The target is a DUF2796 domain-containing protein from Betaproteobacteria. Its binding site runs across a sheet of strands and the adjoining loops, with many glutamates and a few arginines on one side and small, mostly nonpolar residues on the other.

Target sequence: MKQRTVALAMLLSASTAFAQHLPHEHGVAELRVAIAGNTLQIEFESPLDNLVGFEHAPRSDAERMALAQAEVILKGVERIVTLPAKAACAVLRTELEQPFAESSAGNDSGHAEMSVVHTLQCATPSALTGLEVRLFEQFPRIREIRAERASPRGQVAAKLTPKQRMLSL

Starting design, a helical minibinder of 67 residues: MSDELLDAAIEIVEAGIRYLRGRQANPKGISWAERKADRHLRFLLFVLLSALLEERKERRARKARQQ

Computed backbone of the complex, before any changes:
């Protein structure tokens, strides 16, 4: 009964957080993790500057290569997080978004972002006790990751840094 | 909430998630701001699904103990 009440309150809190968009802030990225049954979803979102050092459509071969490299890194879940091996997780789906594909030229506000969603199925979800981010080593411009975890056990928020890379699940 | 209502809620939330994933896979005509909002709503629906599935699991376990 208390877990159901907390879950309902968590959903209401998540709704208000969704409506309160945080400012686009360089050096800061977001990580959202949720567990539903055997399914783990990991969502990472960041200003483009954190990933490649610019926030406009790529204009040179060097910029196009930097963007492509960021995409390769983000598409590899094992490149951005370490999960407990005992959970036996396998990637079902990876969904990457960036603002410059098929978008109209000149529509950007000068604040571009990238996001990736990894959906995994884990044979032993009870072993998902923690997650270590590898994003600081991959993207040295990131100074802080604002992380959330949502599961039937409740919702947790944490600030991750190069010195505090673990998110409890 | 009845078991039938719980099952219906799960189905509706799952359908919502599938709909939003379809929009994200075919984003033509959908602005970046709309795609970002869809992504956040999809996360919220996934969190809701987690709570609903856990509640259904608990009800089934309770009924199994009561027979």
């Amino acid at each position: 009964m208390k877990q159901r009440t907390v879950a309902l309150a968590m959903l209401l809190s998540a709704s208000t957080a969704f409506a309160q968009h945080l400012p686009h802030e360089h050096g800061v990225a977001e990580l959202r993790v949720a567990i539903a049954g055997n399914t783990l979803q990991i969502e990472f979102e960041s200003p483009l500057d954190n990933l490649v050092g610019f926030e406009h459509a790529p204009r040179s071969d060097a910029e196009r290569m930097a963007l492509a490299q960021a995409e390769v890194i983000l598409k590899g879940v094992e490149r951005i997080v370490t999960l407990p091996a005992k959970a036996a997780c396998a990637v079902l789906r990876t969904e990457l978004e960036q603002p410059f594909a098929e978008s109209s030229a000149g529509n950007d506000s000068g604040h571009a972002e990238m996001s990736v969603v990894h959906t995994l199925q884990c044979a032993t979800p009870s072993a998902l006790t923690g997650l270590e981010v590898r994003l600081f080593e991959q993207f040295p411009r990131i100074r802080e990751i604002r992380a959330e975890r949502a599961s039937p056990r409740g919702q947790v928020a944490a600030k991750l840094t190069p010195k505090q890379r673990m998110l409890s699940l | 909430m009845s078991d039938e209502l719980l099952d219906a809620a799960i189905e509706i939330v799952e359908a919502g998630i599938r709909y939003l994933r379809g929009r994200q896979a075919n984003p033509k005509g959908i602005s970046w701001a709309e795609r970002k909002a869809d992504r956040h709503l999809r996360f919220l629906l996934f969190v809701l699904l987690s709570a609903l599935l856990e509640e259904r699991k608990e009800r089934r376990a309770r009924k199994a103990r009561q027979q």

All the complexes here are computed models, and every binding outcome is a prediction rather than a measurement. Each trial makes swaps in the working design, meaning the best binder so far.

If the goal is tighter binding, is leucine 44 to arginine worth synthesizing? Likely yes, since predicted binding improves. On the binder's second helix, Leu44 rests against the target's Ser15, whereas Arg44 forms a salt bridge with target Glu148 and the binder shifts position. A positive side chain probably suits this acidic neighbor better than a greasy one. The swap joins the working design.

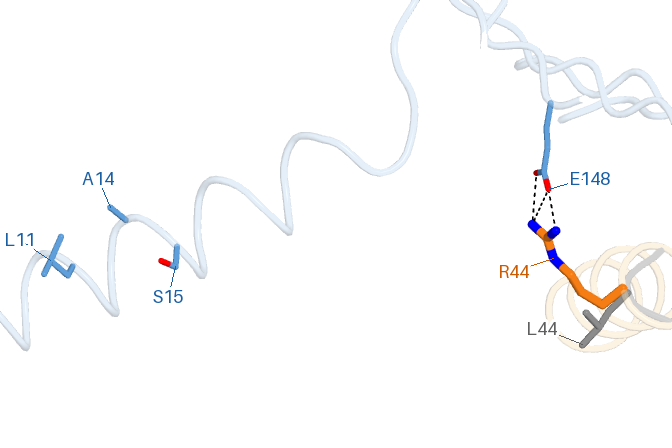
Leucine 44 (gray) to arginine (orange), with target Leu11, Ala14, Ser15 and Glu148 in blue. Dashes in these pictures mark polar contacts in a single prediction; the text follows the consensus of the predictions, so the two can differ.

Is arginine 39 to threonine, together with leucine 53 to isoleucine, harmful or helpful? Very harmful, the models suggest. Both sit on the second helix. Arg39 pairs with target Glu43, Glu45 and Glu97 and hydrogen-bonds to Ser115, while short, neutral threonine only touches Glu43. Ile53 also loosens the contact with target Ala36, and the binder moves. The lost charge pairing is the likelier cause, though the trial cannot separate the swaps.

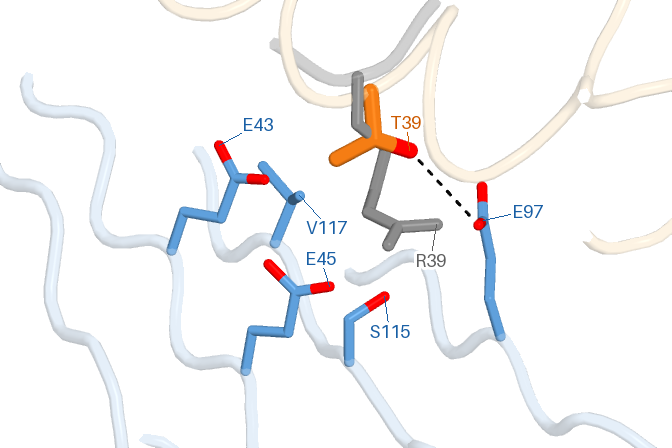
Arginine 39 to threonine, near target Glu43, Glu45, Glu97 and Ser115.

Does leucine 53 to histidine make the binder stick better? No, it makes predicted binding worse. Leu53 lies against target Ala36, but histidine only grazes Ala36 and Gly37. A polar ring seems a poorer partner for this small nonpolar patch, and leucine stays.

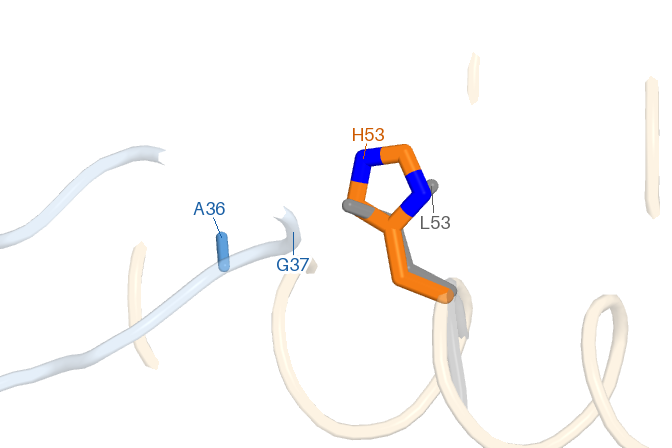
Leucine 53 to histidine by target Ala36 and Gly37, with the old binder laid onto the new pose.

Is leucine 5 to glutamate, with arginine 21 to tyrosine, an improvement over the working design? Yes, a large predicted improvement. Both lie on the first helix, where position 5 has no lasting target contact before or after. Tyr21 keeps arginine's packing against target Arg93 and Glu95 and adds a hydrogen bond to Thr119. Removing a positive charge beside Arg93 plausibly relieves repulsion, although Glu5 may contribute indirectly. Both swaps carry forward.

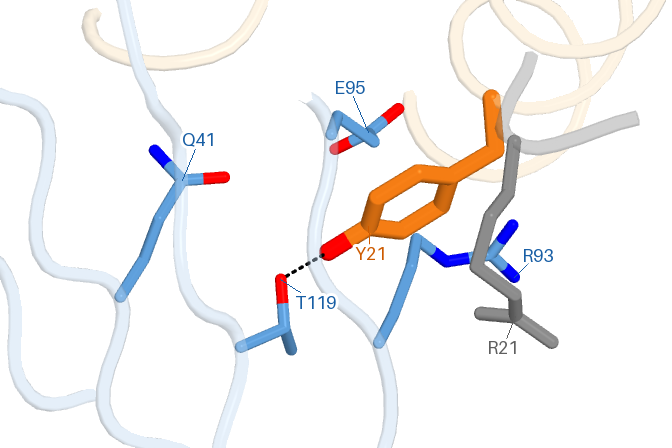
Arginine 21 to tyrosine, near target Arg93, Glu95 and Thr119.

Would arginine 42 to tryptophan leave binding unaffected? No, binding is expected to drop sharply. From the second helix, Arg42 hydrogen-bonds to target Gln41 and pairs with Glu95. The tryptophan variant cannot be placed reliably on the target, so its contacts are unknown, but a bulky, neutral ring may fit this polar spot badly.

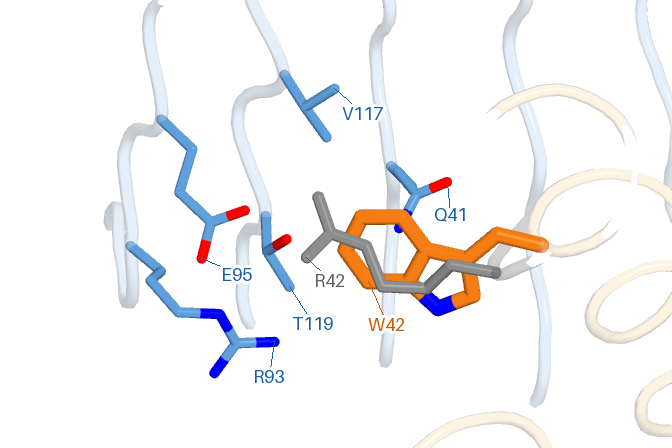
Arginine 42 to tryptophan, near target Gln41, Arg93 and Glu95.

Does histidine 40 to tyrosine, with leucine 53 to valine, improve binding, or is it a liability? It is a predicted liability. His40, on the second helix, hydrogen-bonds to target Arg32 and Glu45, while tyrosine offers only packing against Phe18 and Arg32. The shorter Val53 loses target Ala36 and just brushes Gly37. Either loss could account for the decline.

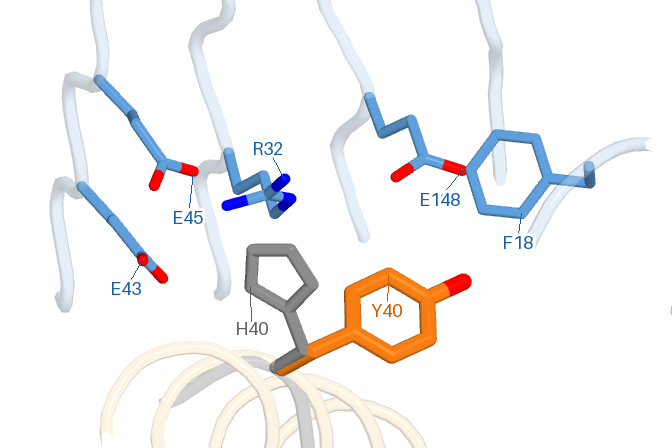
Histidine 40 to tyrosine, near target Phe18, Arg32 and Glu45.

Is phenylalanine 46 to leucine worth making for a tighter grip? Probably not, as computed binding looks unchanged. On the second helix, Phe46 leans on target Thr39 and Gln41, and leucine on Ala34 and Gln41. One sizeable hydrophobic side chain apparently stands in for another. The working design keeps phenylalanine.

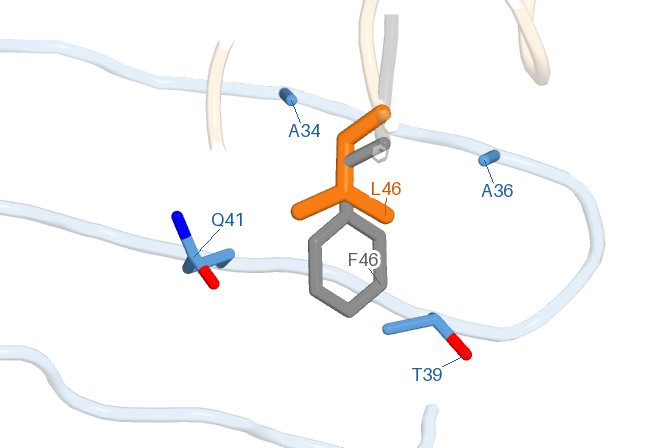
Phenylalanine 46 to leucine, near target Ala34, Thr39 and Gln41.

Does arginine 35 to isoleucine, with glutamate 54 to asparagine, harm or help? It harms predicted binding. Toward one end of the second helix, Ile35 still touches target Glu97 but cannot keep arginine's salt bridge. Toward the other, position 54 meets target Pro152 either way. The missing charge is a reasonable suspect, although neighboring contacts also rearrange and neither swap is tested alone.

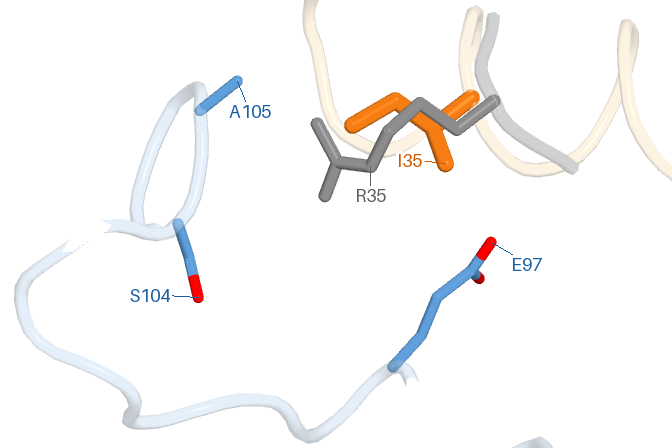
Arginine 35 to isoleucine, near target Glu97, Ser104 and Ala105.

Do tyrosine 21 to aspartate and valine 47 to alanine make the binder hold on better? Yes, modelled binding improves. Asp21 trades tyrosine's packing and hydrogen bond for a salt bridge with target Arg93, despite the like charge of nearby Glu95. On the second helix, Ala47 only skims target Ala150 and Gln155, where valine sits snugly, and the binder resettles. Charge pairing, the smaller side chain or both may be responsible. Both swaps enter the working design.

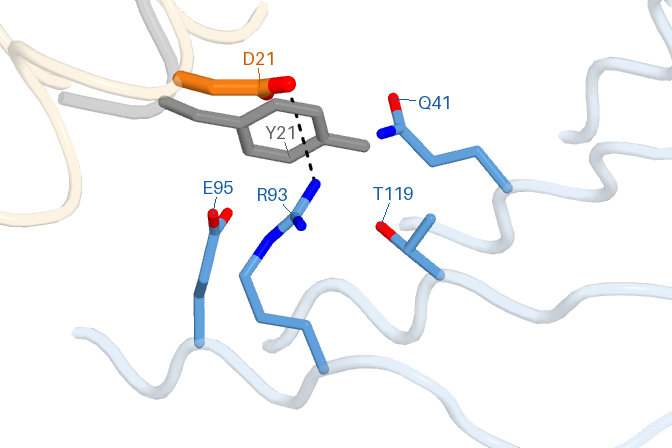
Tyrosine 21 to aspartate, near target Arg93, Glu95 and Thr119.

Is arginine 44 to proline, with leucine 53 to alanine, an advance on the working design? No, the prediction is a long step backward. Pro44 touches target Ala14 in place of the salt bridge to Glu148, Ala53 no longer reaches target Ala36, and the binder shifts. Proline also tends to disrupt helices, which may compound these losses.

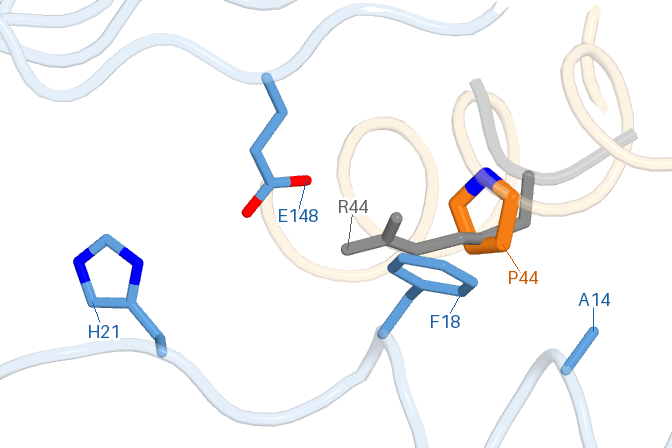
Arginine 44 to proline, near target Ala14, Phe18 and Glu148.

Is it true that tryptophan 32 to arginine, with phenylalanine 46 to leucine, leaves binding unaffected? Yes, predicted binding is essentially the same. Early in the second helix, Trp32 lies against target Glu97, His111 and Glu113. Arginine instead pairs with Glu97 and hydrogen-bonds to the target backbone at Gln98 and Pro99, perhaps an even exchange. Leu46 keeps target Ala34 and Gln41 but loses Thr39. Neither swap is kept.

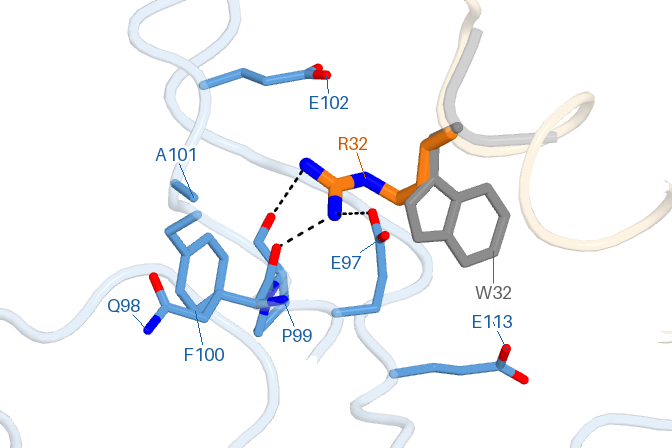
Tryptophan 32 to arginine, near target Glu97, Gln98, Pro99 and Glu113.

Is phenylalanine 46 to threonine, with glutamate 54 to methionine, an asset or a liability? It is a serious liability in the models. Of phenylalanine's target partners, Ala34, Thr39 and Gln41, threonine retains only Ala34. Met54 meets target Pro152 more fully than glutamate does. Since leucine is tolerated at 46, threonine may be too small and polar, though methionine could share the blame.

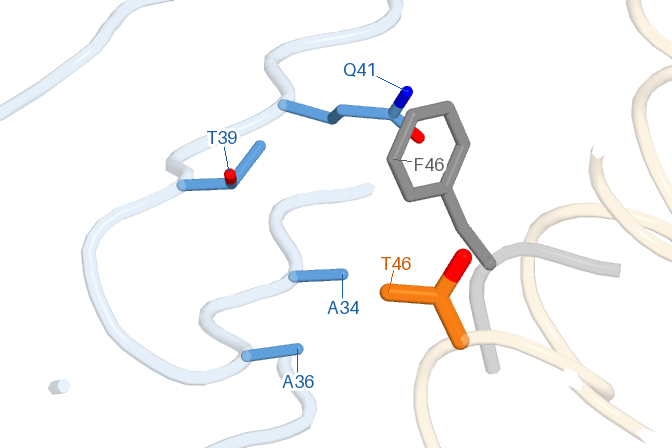
Phenylalanine 46 to threonine, near target Ala34, Thr39 and Gln41.

Would phenylalanine 43 to glutamate be worth synthesizing for stronger binding? No, it is predicted to bind far worse. From the middle of the second helix, Phe43 covers target Arg32, Val33, Ala34, Glu148 and Ala150. The glutamate variant yields no trustworthy arrangement, so any explanation is tentative, but it would replace broad packing with a negative charge near Glu148.

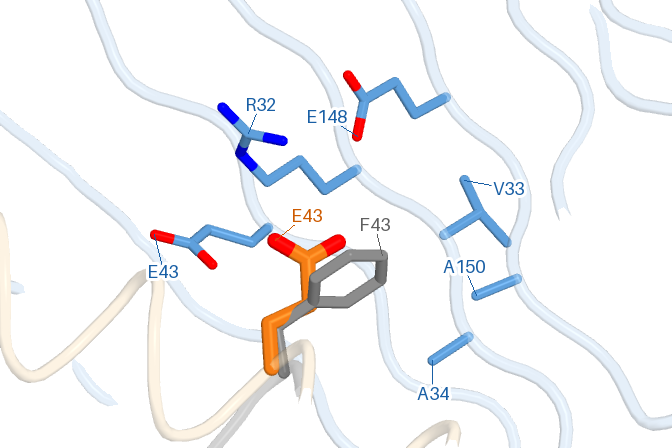
Phenylalanine 43 to glutamate, near target Arg32, Val33, Ala34, Glu148 and Ala150.

Is arginine 42 to lysine, with phenylalanine 46 to leucine, harmful or helpful? Neither, according to the prediction. Lys42 gives up the salt bridge to target Glu95 but hydrogen-bonds to Gln41, while Leu46 again meets target Ala34 and Gln41. A flexible, positive side chain seems sufficient at 42. The working design stays as it is.

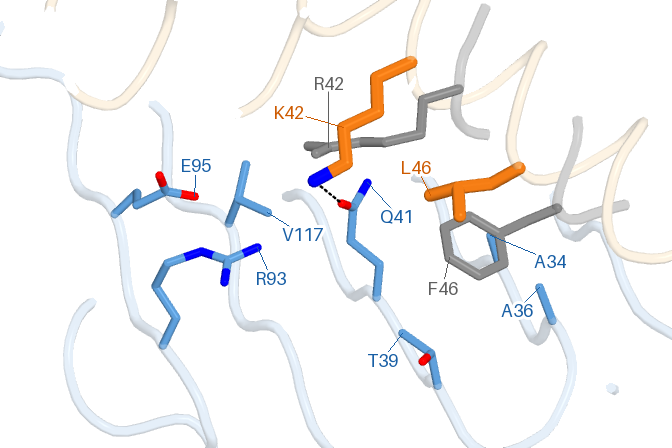
Phenylalanine 46 to leucine and arginine 42 to lysine, near target Ala34, Gln41, Arg93 and Glu95.

Does phenylalanine 46 to leucine alone make the present working design stick better? No, computed binding stays roughly where it is. Leucine lets go of target Thr39 while holding Ala34 and Gln41, which suggests that the aromatic ring is dispensable. With nothing gained, phenylalanine remains.

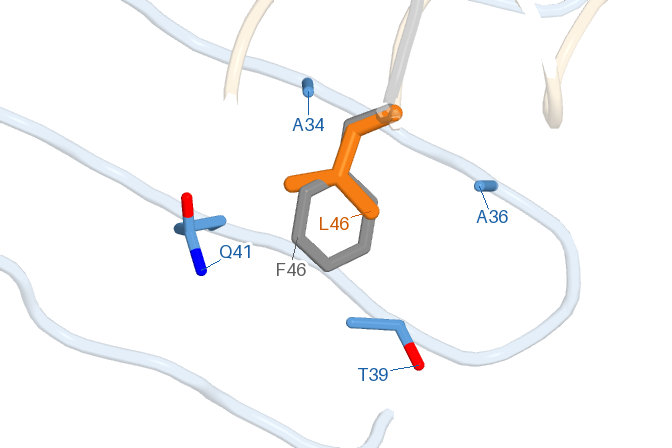
Phenylalanine 46 to leucine, beside target Ala34, Ala36, Thr39 and Gln41.

Is glutamate 5 to tryptophan, with arginine 44 to lysine, an improvement over the working design? No, it is predicted to be on par, and is not kept. Position 5 still makes no stable target contact. Lys44 loses the salt bridge to target Glu148 without finding another partner, so the contacts do not explain the tie. Perhaps a positive charge nearby is enough.

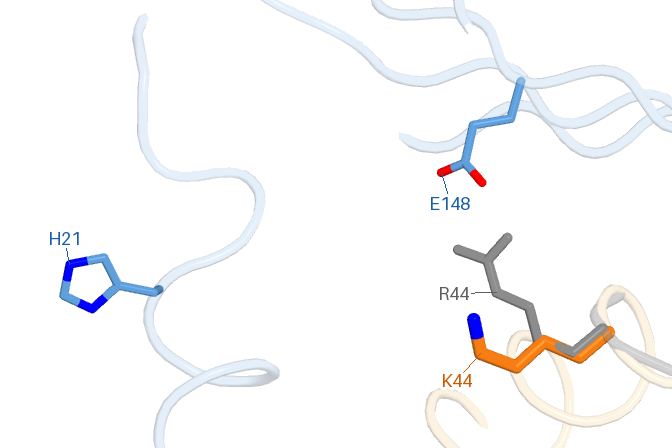
Arginine 44 to lysine, near target His21 and Glu148.

The best design overall carries leucine 5 to glutamate, arginine 21 to aspartate, leucine 44 to arginine and valine 47 to alanine. It is predicted to bind far better than the start, with a confidently modelled interface.

Its sequence: MSDEELDAAIEIVEAGIRYLDGRQANPKGISWAERKADRHLRFRLFALLSALLEERKERRARKARQQ

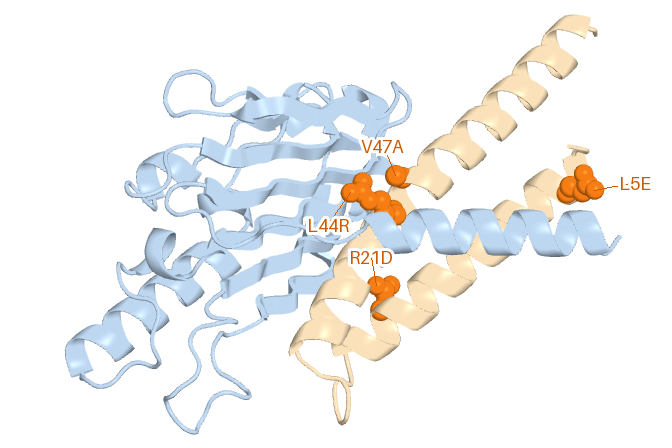
The whole final complex, with the target pale blue, the binder pale orange and side chains that differ from the start as orange spheres.

For this target, the predictions favor a second helix that matches both sides of the site. Its hydrophobic stretch needs substantial side chains: Phe43 over the target strands, phenylalanine or leucine at 46, and Leu53 against target Ala36. Its polar stretch meets the target's glutamates with Arg35, Lys36, Arg39 and the hydrogen-bonding His40, although Lys36 is never varied. Arginine or lysine serves at binder positions 42 and 44, and tryptophan or arginine at 32.

On the first helix, the favored designs put aspartate or tyrosine at 21, facing target Arg93, though that evidence comes from paired swaps. The predictions argue against glutamate at 43, tryptophan at 42 and histidine at 53. With less certainty about individual causes, they also discourage arginine at 21, proline at 44, small side chains at 46 or 53, and removing the positive charges at 35 and 39.